Designing a minibinder against a VRR-NUC domain protein

An arginine stands out at this site, sitting on a target loop just before a proline and a leucine begin a helix. Nearby, another helix offers a strip of leucines and isoleucines bordered by positive charges. The target is a VRR-NUC domain-containing protein from the Terrabacteria group, possibly just one domain of it, and the binder has 74 residues in four helices. All structures here are computed, as is every verdict on whether binding strengthens, weakens or holds steady.

Target sequence: MCIYARIEKIGLLSILLSRKEYGMREKQIEQKLVQESRKSGGICPKFTSPGFAGMPDRLLLLPHGRMAFVELKAPGQKPRPLQAARHRLLRGLGFRVYVLDDEGQIEKIISEIGGDAL

Starting design: DEEDEKFEKKVMKEFEKGGGAKDFMKVVNKYKGDKERVEIMADAFFAYKEYRKKSDKEKDKMVDELIELVIKAI

Structure prediction before any mutation:
């Protein structure tokens, strides 16, 4: 194997390890979101759309028919290109879409969806 | 951007055909030398594993198998 092919594989490994770490941090935020959703009388099921990639990770469903799409990210991580395209589509249709990368924002998000009755 | 969005769509379709560490490496090798796109391919693989109806342990194993395969290729 030439040095350039080895460098490419080392770079790929570094990215994969970074993404595994992001997944662990993302899961921590996800668990907190589910807990806070229940406390607010709602549910937060996983959303999957086989064949229509890039849709948000979860629906946040609150009392009185209130809802949002929620994309979970590790702190500071941004949506993938296809996710960003889906978010623009959903917002253009009038749906709320949140990118959640901070546990501290969960209470605010739930309040905006459920308590922003004005 | 628009080109990155198109590329991600293409990569996701490739993963949907197969769906494992070996299929990821086939996709990476197909776009060999495109360093700008490596992160998109990795992100697409992690997104793809979440589409699968598998336990968290099985999804973690899928990731670990890919990491092992890449290590062996070094």
């Amino acid at each position: 194997m030439c040095i350039y092919a080895r460098i490419e594989k080392i770079g790929l490994l570094s990215i994969l390890l970074s993404r595994k770490e992001y997944g662990m941090r993302e899961k921590q935020i996800e668990q907190k979101l589910v807990q806070e959703s229940r406390k607010s009388g709602g549910i937060c099921p996983k959303f999957t759309s086989p064949g229509f990639a890039g849709m948000p990770d979860r629906l946040l469903l609150l009392p009185h028919g209130r809802m949002a799409f929620v994309e979970l990210k590790a702190p500071g991580q941004k949506p993938r290109p296809l996710q960003a395209a889906r978010h623009r589509l959903l917002r253009g249709l009038g749906f709320r879409v949140y990118v959640l990368d901070d546990e501290g924002q969960i209470e605010k998000i739930i309040s905006e969806i459920g308590g922003d009755a004005l | 951007d628009e080109e990155d969005e198109k590329f991600e769509k293409k990569v996701m379709k490739e993963f949907e055909k197969g769906g494992g560490a070996k299929d990821f490496m086939k996709v990476v090798n197909k776009y060999k030398g495109d360093k700008e796109r490596v992160e998109i391919m990795a992100d697409a693989f992690f997104a793809y594993k979440e589409y699968r109806k598998k336990s968290d342990k099985e999804k973690d194993k899928m990731v670990d198998e890919l990491i092992e395969l890449v290590i062996k290729a070094i």

Each variant is made from, and compared with, the working design, meaning the best one so far. All substitutions are in the binder.

1. Q: What does Tyr51Asn do, given that this helix 3 tyrosine only grazes the target's Ser49 and Phe52? A: The predicted effect is positive, and the variant becomes the working design. Asn51 makes no lasting contact with the target, and the binder's Glu5 loses its salt bridge to target Arg88. The contacts do not explain the gain, though a bulky ring may be unnecessary at this edge.

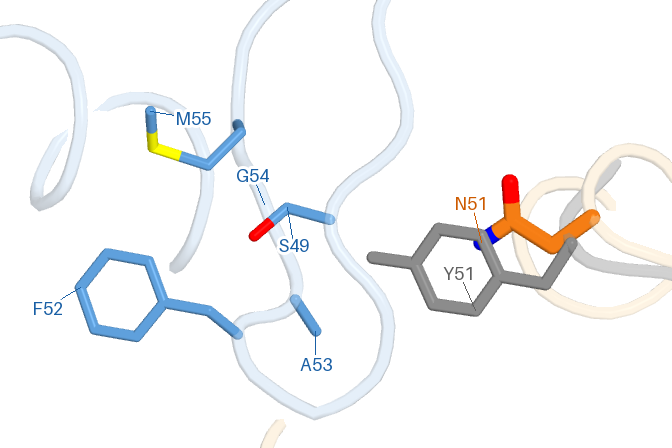
Tyr51Asn near target Ser49 and Phe52, with the old side chain in gray, the new one in orange and target residues in blue. Only one of the repeated predictions is pictured each time, with dashes for its possible hydrogen bonds; only those that persist from model to model count as bonds in the text.

2. Q: Asp64, in helix 4, forms a salt bridge with the target's Lys20, so what follows from Asp64Glu? A: A strongly negative predicted effect. The variant cannot be placed on the target with confidence, so its contacts are unknown. Glutamate keeps the charge but adds a methylene group, which suggests that reach matters here as well as charge.

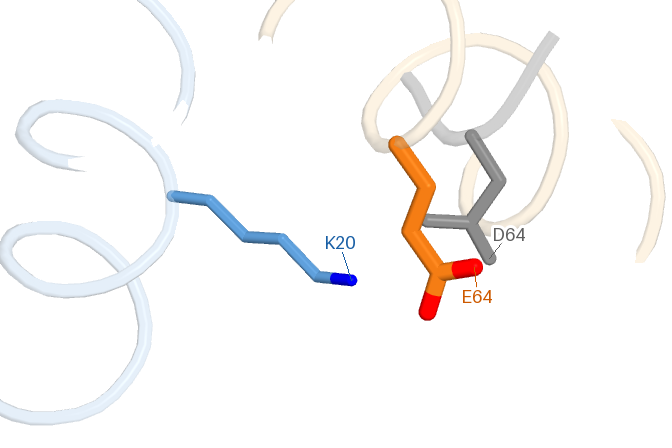
Asp64Glu beside target Lys20, overlaid on the earlier design's pose.

3. Q: How do Val63Ala, Val70Ile and Ile74Gly fare together? In helix 4, Val63 rests against the target's Lys20 and Val70 against its Leu12 and Leu13, while the terminal Ile74 covers its Arg6, Lys9 and Ile10. A: The predicted effect is negative by a wide margin. Ile70 keeps both leucines, but Ala63 loses steady contact, Gly74 merely brushes target Lys9, and the binder's Ala73 leaves that lysine. Lost nonpolar packing is a plausible cause, although no single substitution can be blamed.

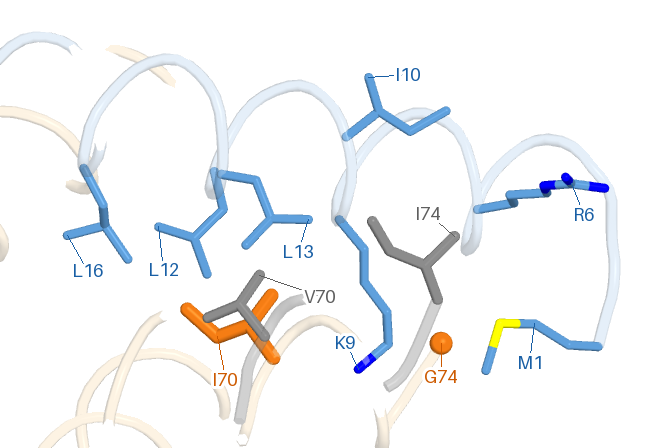
Val70Ile and Ile74Gly with target Arg6, Lys9, Ile10, Leu12 and Leu13.

4. Q: Ala47, in helix 3, lies at the fringe of the target's Arg80, so what comes of Ala47Ser? A: The predicted effect is large and negative. Ser47 forms a hydrogen bond to Arg80, and the binder's Lys35 picks up target Ile15, but its Glu5 loses target Ala85. These changes do not readily account for so large a drop. An added hydrogen bond is no guarantee of a better design.

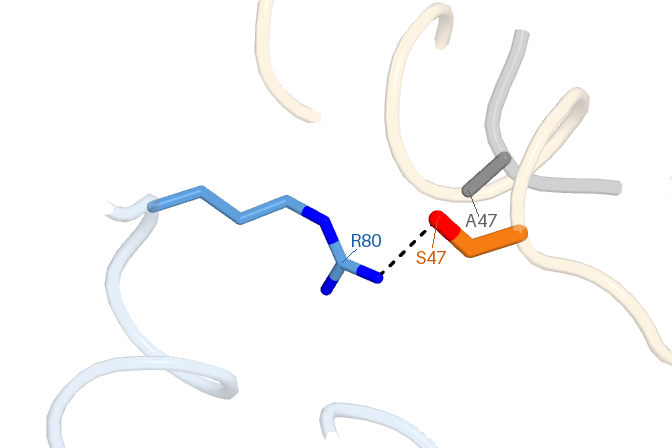
Ala47Ser next to target Arg80.

5. Q: What happens with Asp4Met, Ala42Thr and Ala73Val? Asp4 in helix 1 leans on the target's Pro81, Ala42 in helix 3 skims its Ile15 and Leu16, and Ala73 in helix 4 meets its Lys9. A: Together they have a strongly negative predicted effect, and no reliable binding arrangement emerges. Both alanines become branched residues, which need more room and suit helices less well, while methionine removes a negative charge near a basic surface. Any of these could contribute.

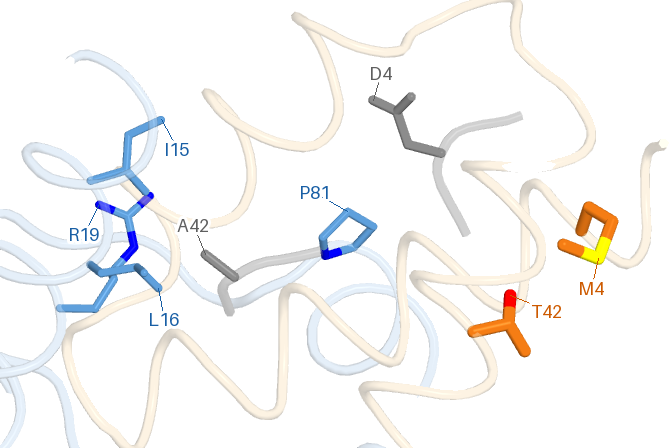
Ala42Thr and Asp4Met near target Ile15, Leu16, Arg19 and Pro81, overlaid on the earlier design's pose.

6. Q: What is the result of Glu8Ile with Phe46Gln? Glu8 in helix 1 lies against the target's Arg80 and Leu82, forming a salt bridge with the first and a hydrogen bond to the backbone of the second. Phe46 in helix 3 rests on target Arg19 and Lys20. A: The predicted effect is sharply negative, with no trustworthy placement of the binder. Isoleucine can make neither of the polar bonds, and glutamine lacks a ring to cover the long aliphatic stems of arginine and lysine. Either loss may be responsible.

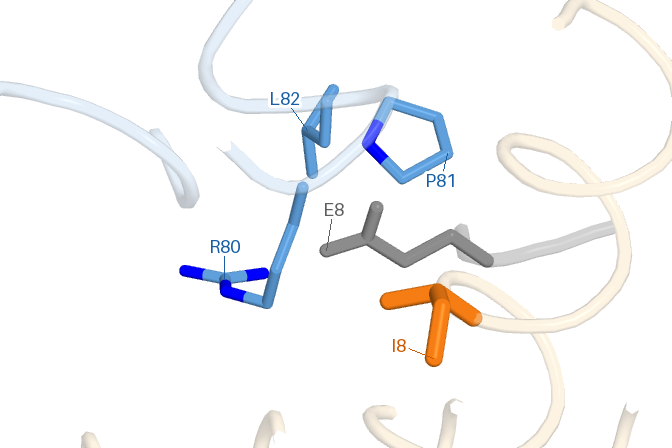
Glu8Ile by target Arg80, Pro81 and Leu82, overlaid on the earlier design's pose.

7. Q: Ile67, in helix 4, sits against the target's Leu17, so how does Ile67Trp turn out? A: Its predicted effect is very negative, and the binder's position becomes uncertain. Tryptophan is also hydrophobic, but its broad, rigid rings are probably too large for the space between these two helices.

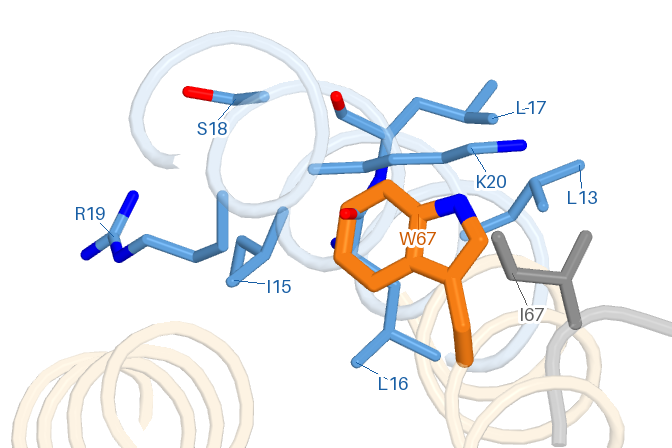
Ile67Trp near target Leu13, Leu16, Leu17 and Lys20, overlaid on the earlier design's pose.

8. Q: What does Asp4Glu do on its own, where the helix 1 aspartate touches the target's Pro81? A: The predicted effect is negative, though less so than in the preceding setbacks. Glu4 still touches Pro81, so the contacts offer no explanation. One possibility is that aspartate better stabilizes the beginning of the binder's helix.

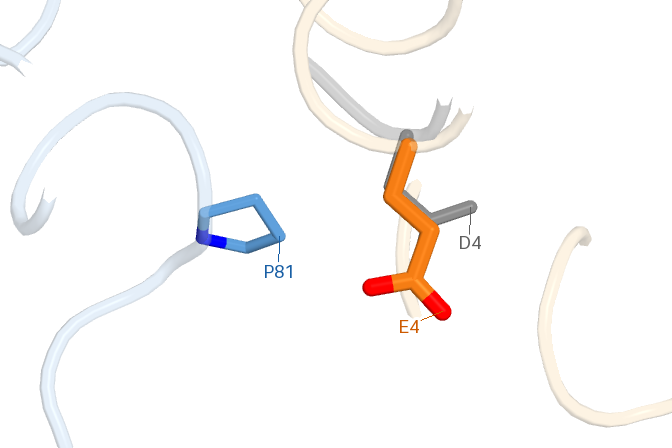
Asp4Glu beside target Pro81.

9. Q: How do Glu8Arg and Ile67Val perform, replacing the acid that bonds to the target's Arg80 and Leu82 and the isoleucine against its Leu17? A: The pair has a large negative predicted effect. Val67 keeps Leu17 and also touches target Leu16, but Arg8 finds no stable partner. The binder's Asp4 loses target Pro81, and its Glu5 loses target Leu82 and Ala85. Because the losses cluster in helix 1, repulsion between Arg8 and target Arg80 is the likelier cause, although neither substitution is tested alone.

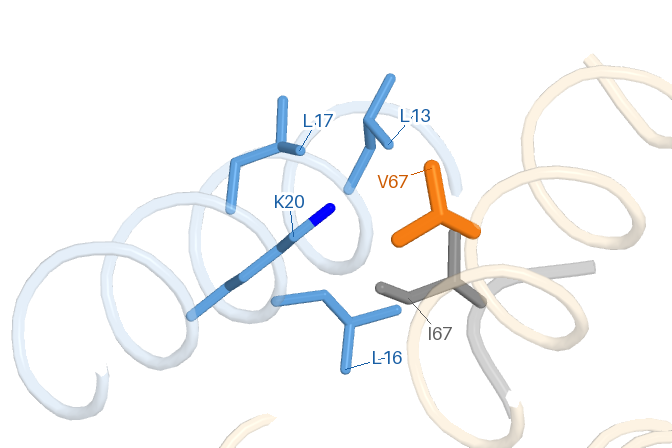
Ile67Val among target Leu13, Leu16, Leu17 and Lys20.

10. Q: What about Glu8Ala with Ile74Tyr, where Glu8 engages the target's Arg80 and Leu82, and Ile74 covers its Arg6, Lys9 and Ile10? A: The predicted effect is strongly negative, and no convincing complex is modelled. Alanine gives up the salt bridge and the hydrogen bond, while tyrosine may fit poorly where a compact branched side chain sat. Their separate costs are unknown.

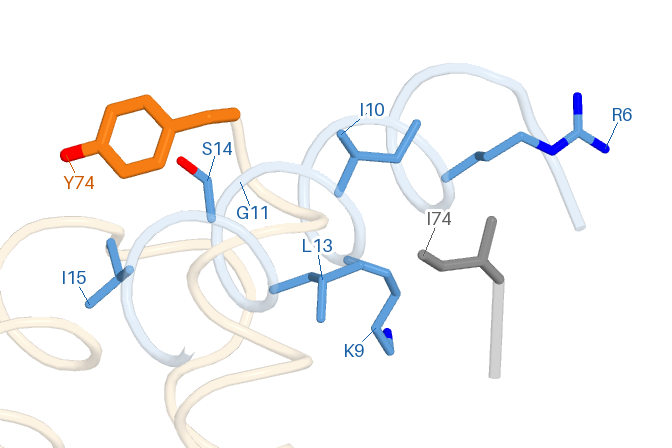
Ile74Tyr near target Arg6, Lys9, Ile10 and Leu13, overlaid on the earlier design's pose.

11. Q: Asp60, in helix 4, has no consistent contact with the target, so what does Asp60Leu bring? A: A large negative predicted effect, with the binder no longer confidently placed. No lost contact explains this. The aspartate may support the binder's own fold, or add to a general attraction toward basic target residues such as Lys27.

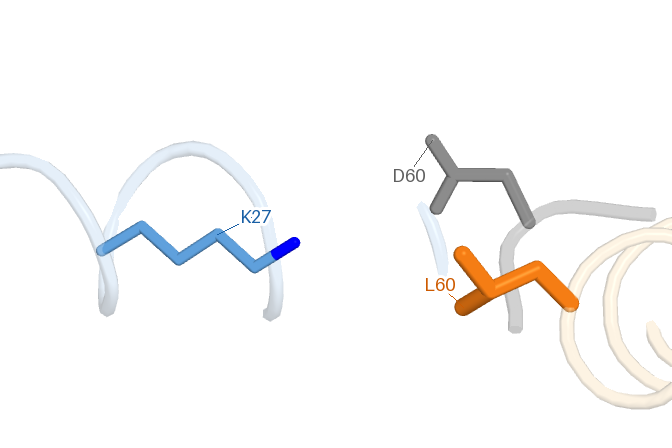
Asp60Leu near target Lys27, overlaid on the earlier design's pose.

12. Q: Leu66, in helix 4, lies against the target's Leu16, so what is the outcome of Leu66Phe? A: The predicted effect proves heavily negative. Phe66 still meets Leu16, but the binder's Phe24, in helix 2, loses target Leu12. The larger ring probably crowds its neighbors and disturbs how the helices sit on the nonpolar strip.

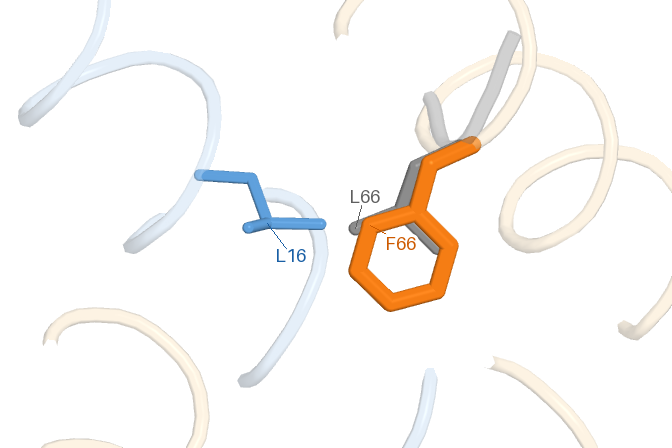
Leu66Phe against target Leu16.

13. Q: How do Met25Tyr and Val38Tyr fare, with Met25 in helix 2 touching the target's Leu12 and Val38 in helix 3 touching its Ile15? A: Their joint predicted effect is strongly negative, leaving no dependable arrangement to inspect. Both put a large ring with a polar hydroxyl against aliphatic target residues. Crowding is a reasonable guess, but it cannot be pinned on either position.

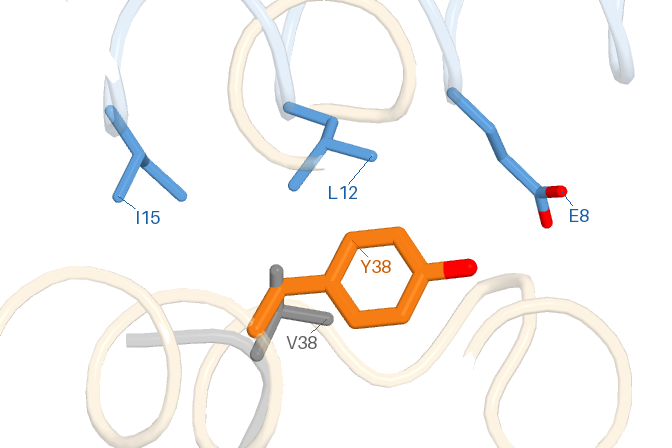
Val38Tyr near target Glu8, Leu12 and Ile15, overlaid on the earlier design's pose.

14. Q: What follows from Glu8Asp and Leu66Ala, given that Glu8 bonds to the target's Arg80 and Leu82, and Leu66 rests on its Leu16? A: Here the predicted effect is positive, and both substitutions enter the working design. Asp8 keeps the salt bridge and the backbone hydrogen bond and also meets target Pro81, while Ala66 only grazes Leu16. The binder's Glu5 regains its salt bridge to target Arg88, and its Met12 reaches target Ala53 and Arg80. The shorter side chains may let the binder settle closer, though the credit cannot be divided between them.

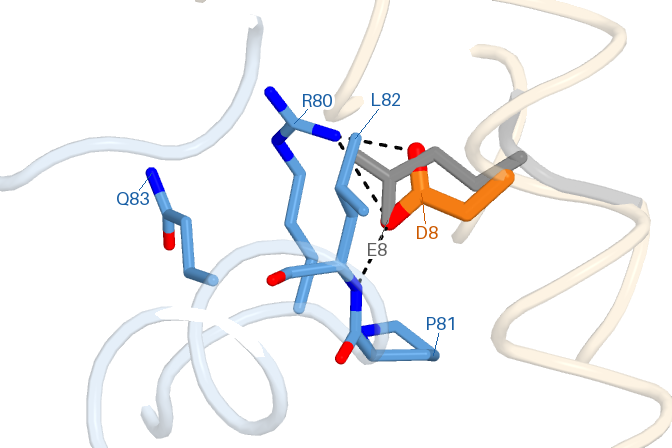
Glu8Asp with target Arg80, Pro81, Leu82 and Gln83.

15. Q: What do Glu39Trp, Ala47Ser and Lys49Gln do together in helix 3? Glu39 touches the target's Ile15 and forms a salt bridge with its Arg19, Ala47 skims its Arg80, and Lys49 has no regular partner. A: The predicted effect is positive, and all three are carried forward. Trp39 lightly touches target Ile15 and Gln77, Ser47 hydrogen-bonds to Arg80, and Gln49 stays free. The binder's Asp43 gains salt bridges to target Lys73 and Arg80, and its Val28 meets target Leu12, while its Met12 leaves Arg80 and its Val63 leaves target Lys20. The new salt bridges may explain the gain. Ala47Ser alone had a strongly negative predicted effect in variant 4, so it either depends on its surroundings or is outweighed by the other substitutions.

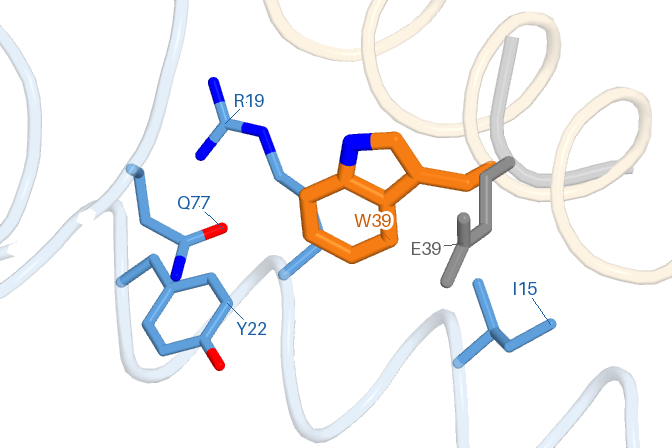
Glu39Trp near target Ile15, Arg19, Tyr22 and Gln77.

16. Q: What comes of Lys9Glu, Asn29Asp and Phe46Pro? The binder's Lys9 in helix 1 touches target Leu82 and lies near the like-charged Arg86. Asn29 in helix 2 hydrogen-bonds to the target's own Lys9, and Phe46 covers target Arg19 and Lys20. A: The predicted effect is negative and large. Glu9 and Asp29 form salt bridges with target Arg86 and Lys9 respectively, but Pro46 hardly reaches Arg19, and the binder's Val70 loses target Leu16. Proline removes the ring and tends to break helices, which probably outweighs the better charge pairing, although it is not tested separately.

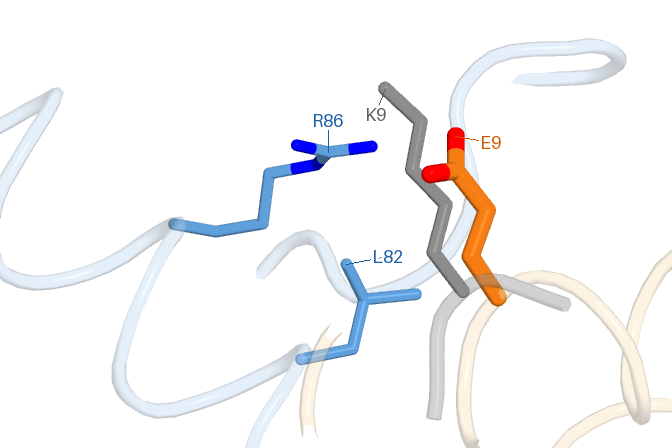
The binder's Lys9Glu beside target Leu82 and Arg86.

The best design overall is variant 15, carrying Glu8Asp, Glu39Trp, Ala47Ser, Lys49Gln, Tyr51Asn and Leu66Ala. It is predicted to bind far better than the starting design, and its interface is modelled with confidence.

Final design: DEEDEKFDKKVMKEFEKGGGAKDFMKVVNKYKGDKERVWIMADAFFSYQENRKKSDKEKDKMVDEAIELVIKAI

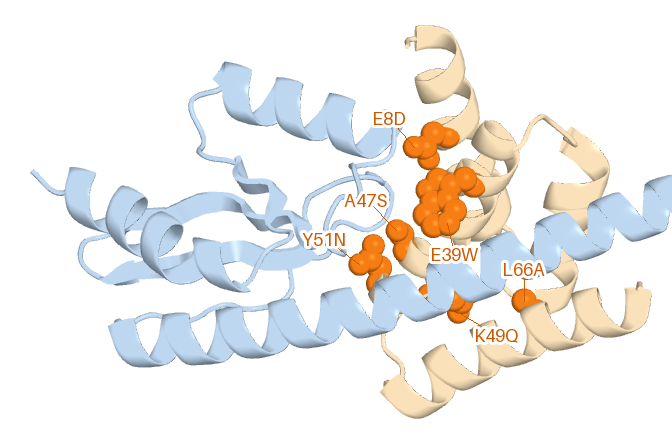
The whole final complex, with the target in pale blue, the binder in pale orange and side chains that differ from the start as orange spheres.

What does this target want from a binder? The predictions favor acidic side chains facing its basic residues. Binder position 8 pairs with target Arg80 and the Leu82 backbone, and every variant without an acid there fares much worse, though always alongside another substitution. Asp43 engages target Arg19, Lys73 and Arg80, and Glu5 engages Arg88. Aspartate is preferred to glutamate at position 64, opposite target Lys20, and at position 4, and to leucine at position 60.

Along the target's Leu12, Leu13, Ile15, Leu16 and Leu17, the predictions favor snug nonpolar packing from the binder's Phe24, Val28, Val38, Ile67, Val70 and Ile71. Ile74 closes the end of that strip, and Phe46 covers target Arg19 and Lys20. They disfavor larger rings at positions 66 and 67 and, less certainly, tyrosine at 25, 38 or 74, a positive charge at 8 and proline at 46. New polar bonds are worth judging in context, since they appear in both the better and the poorer predicted designs.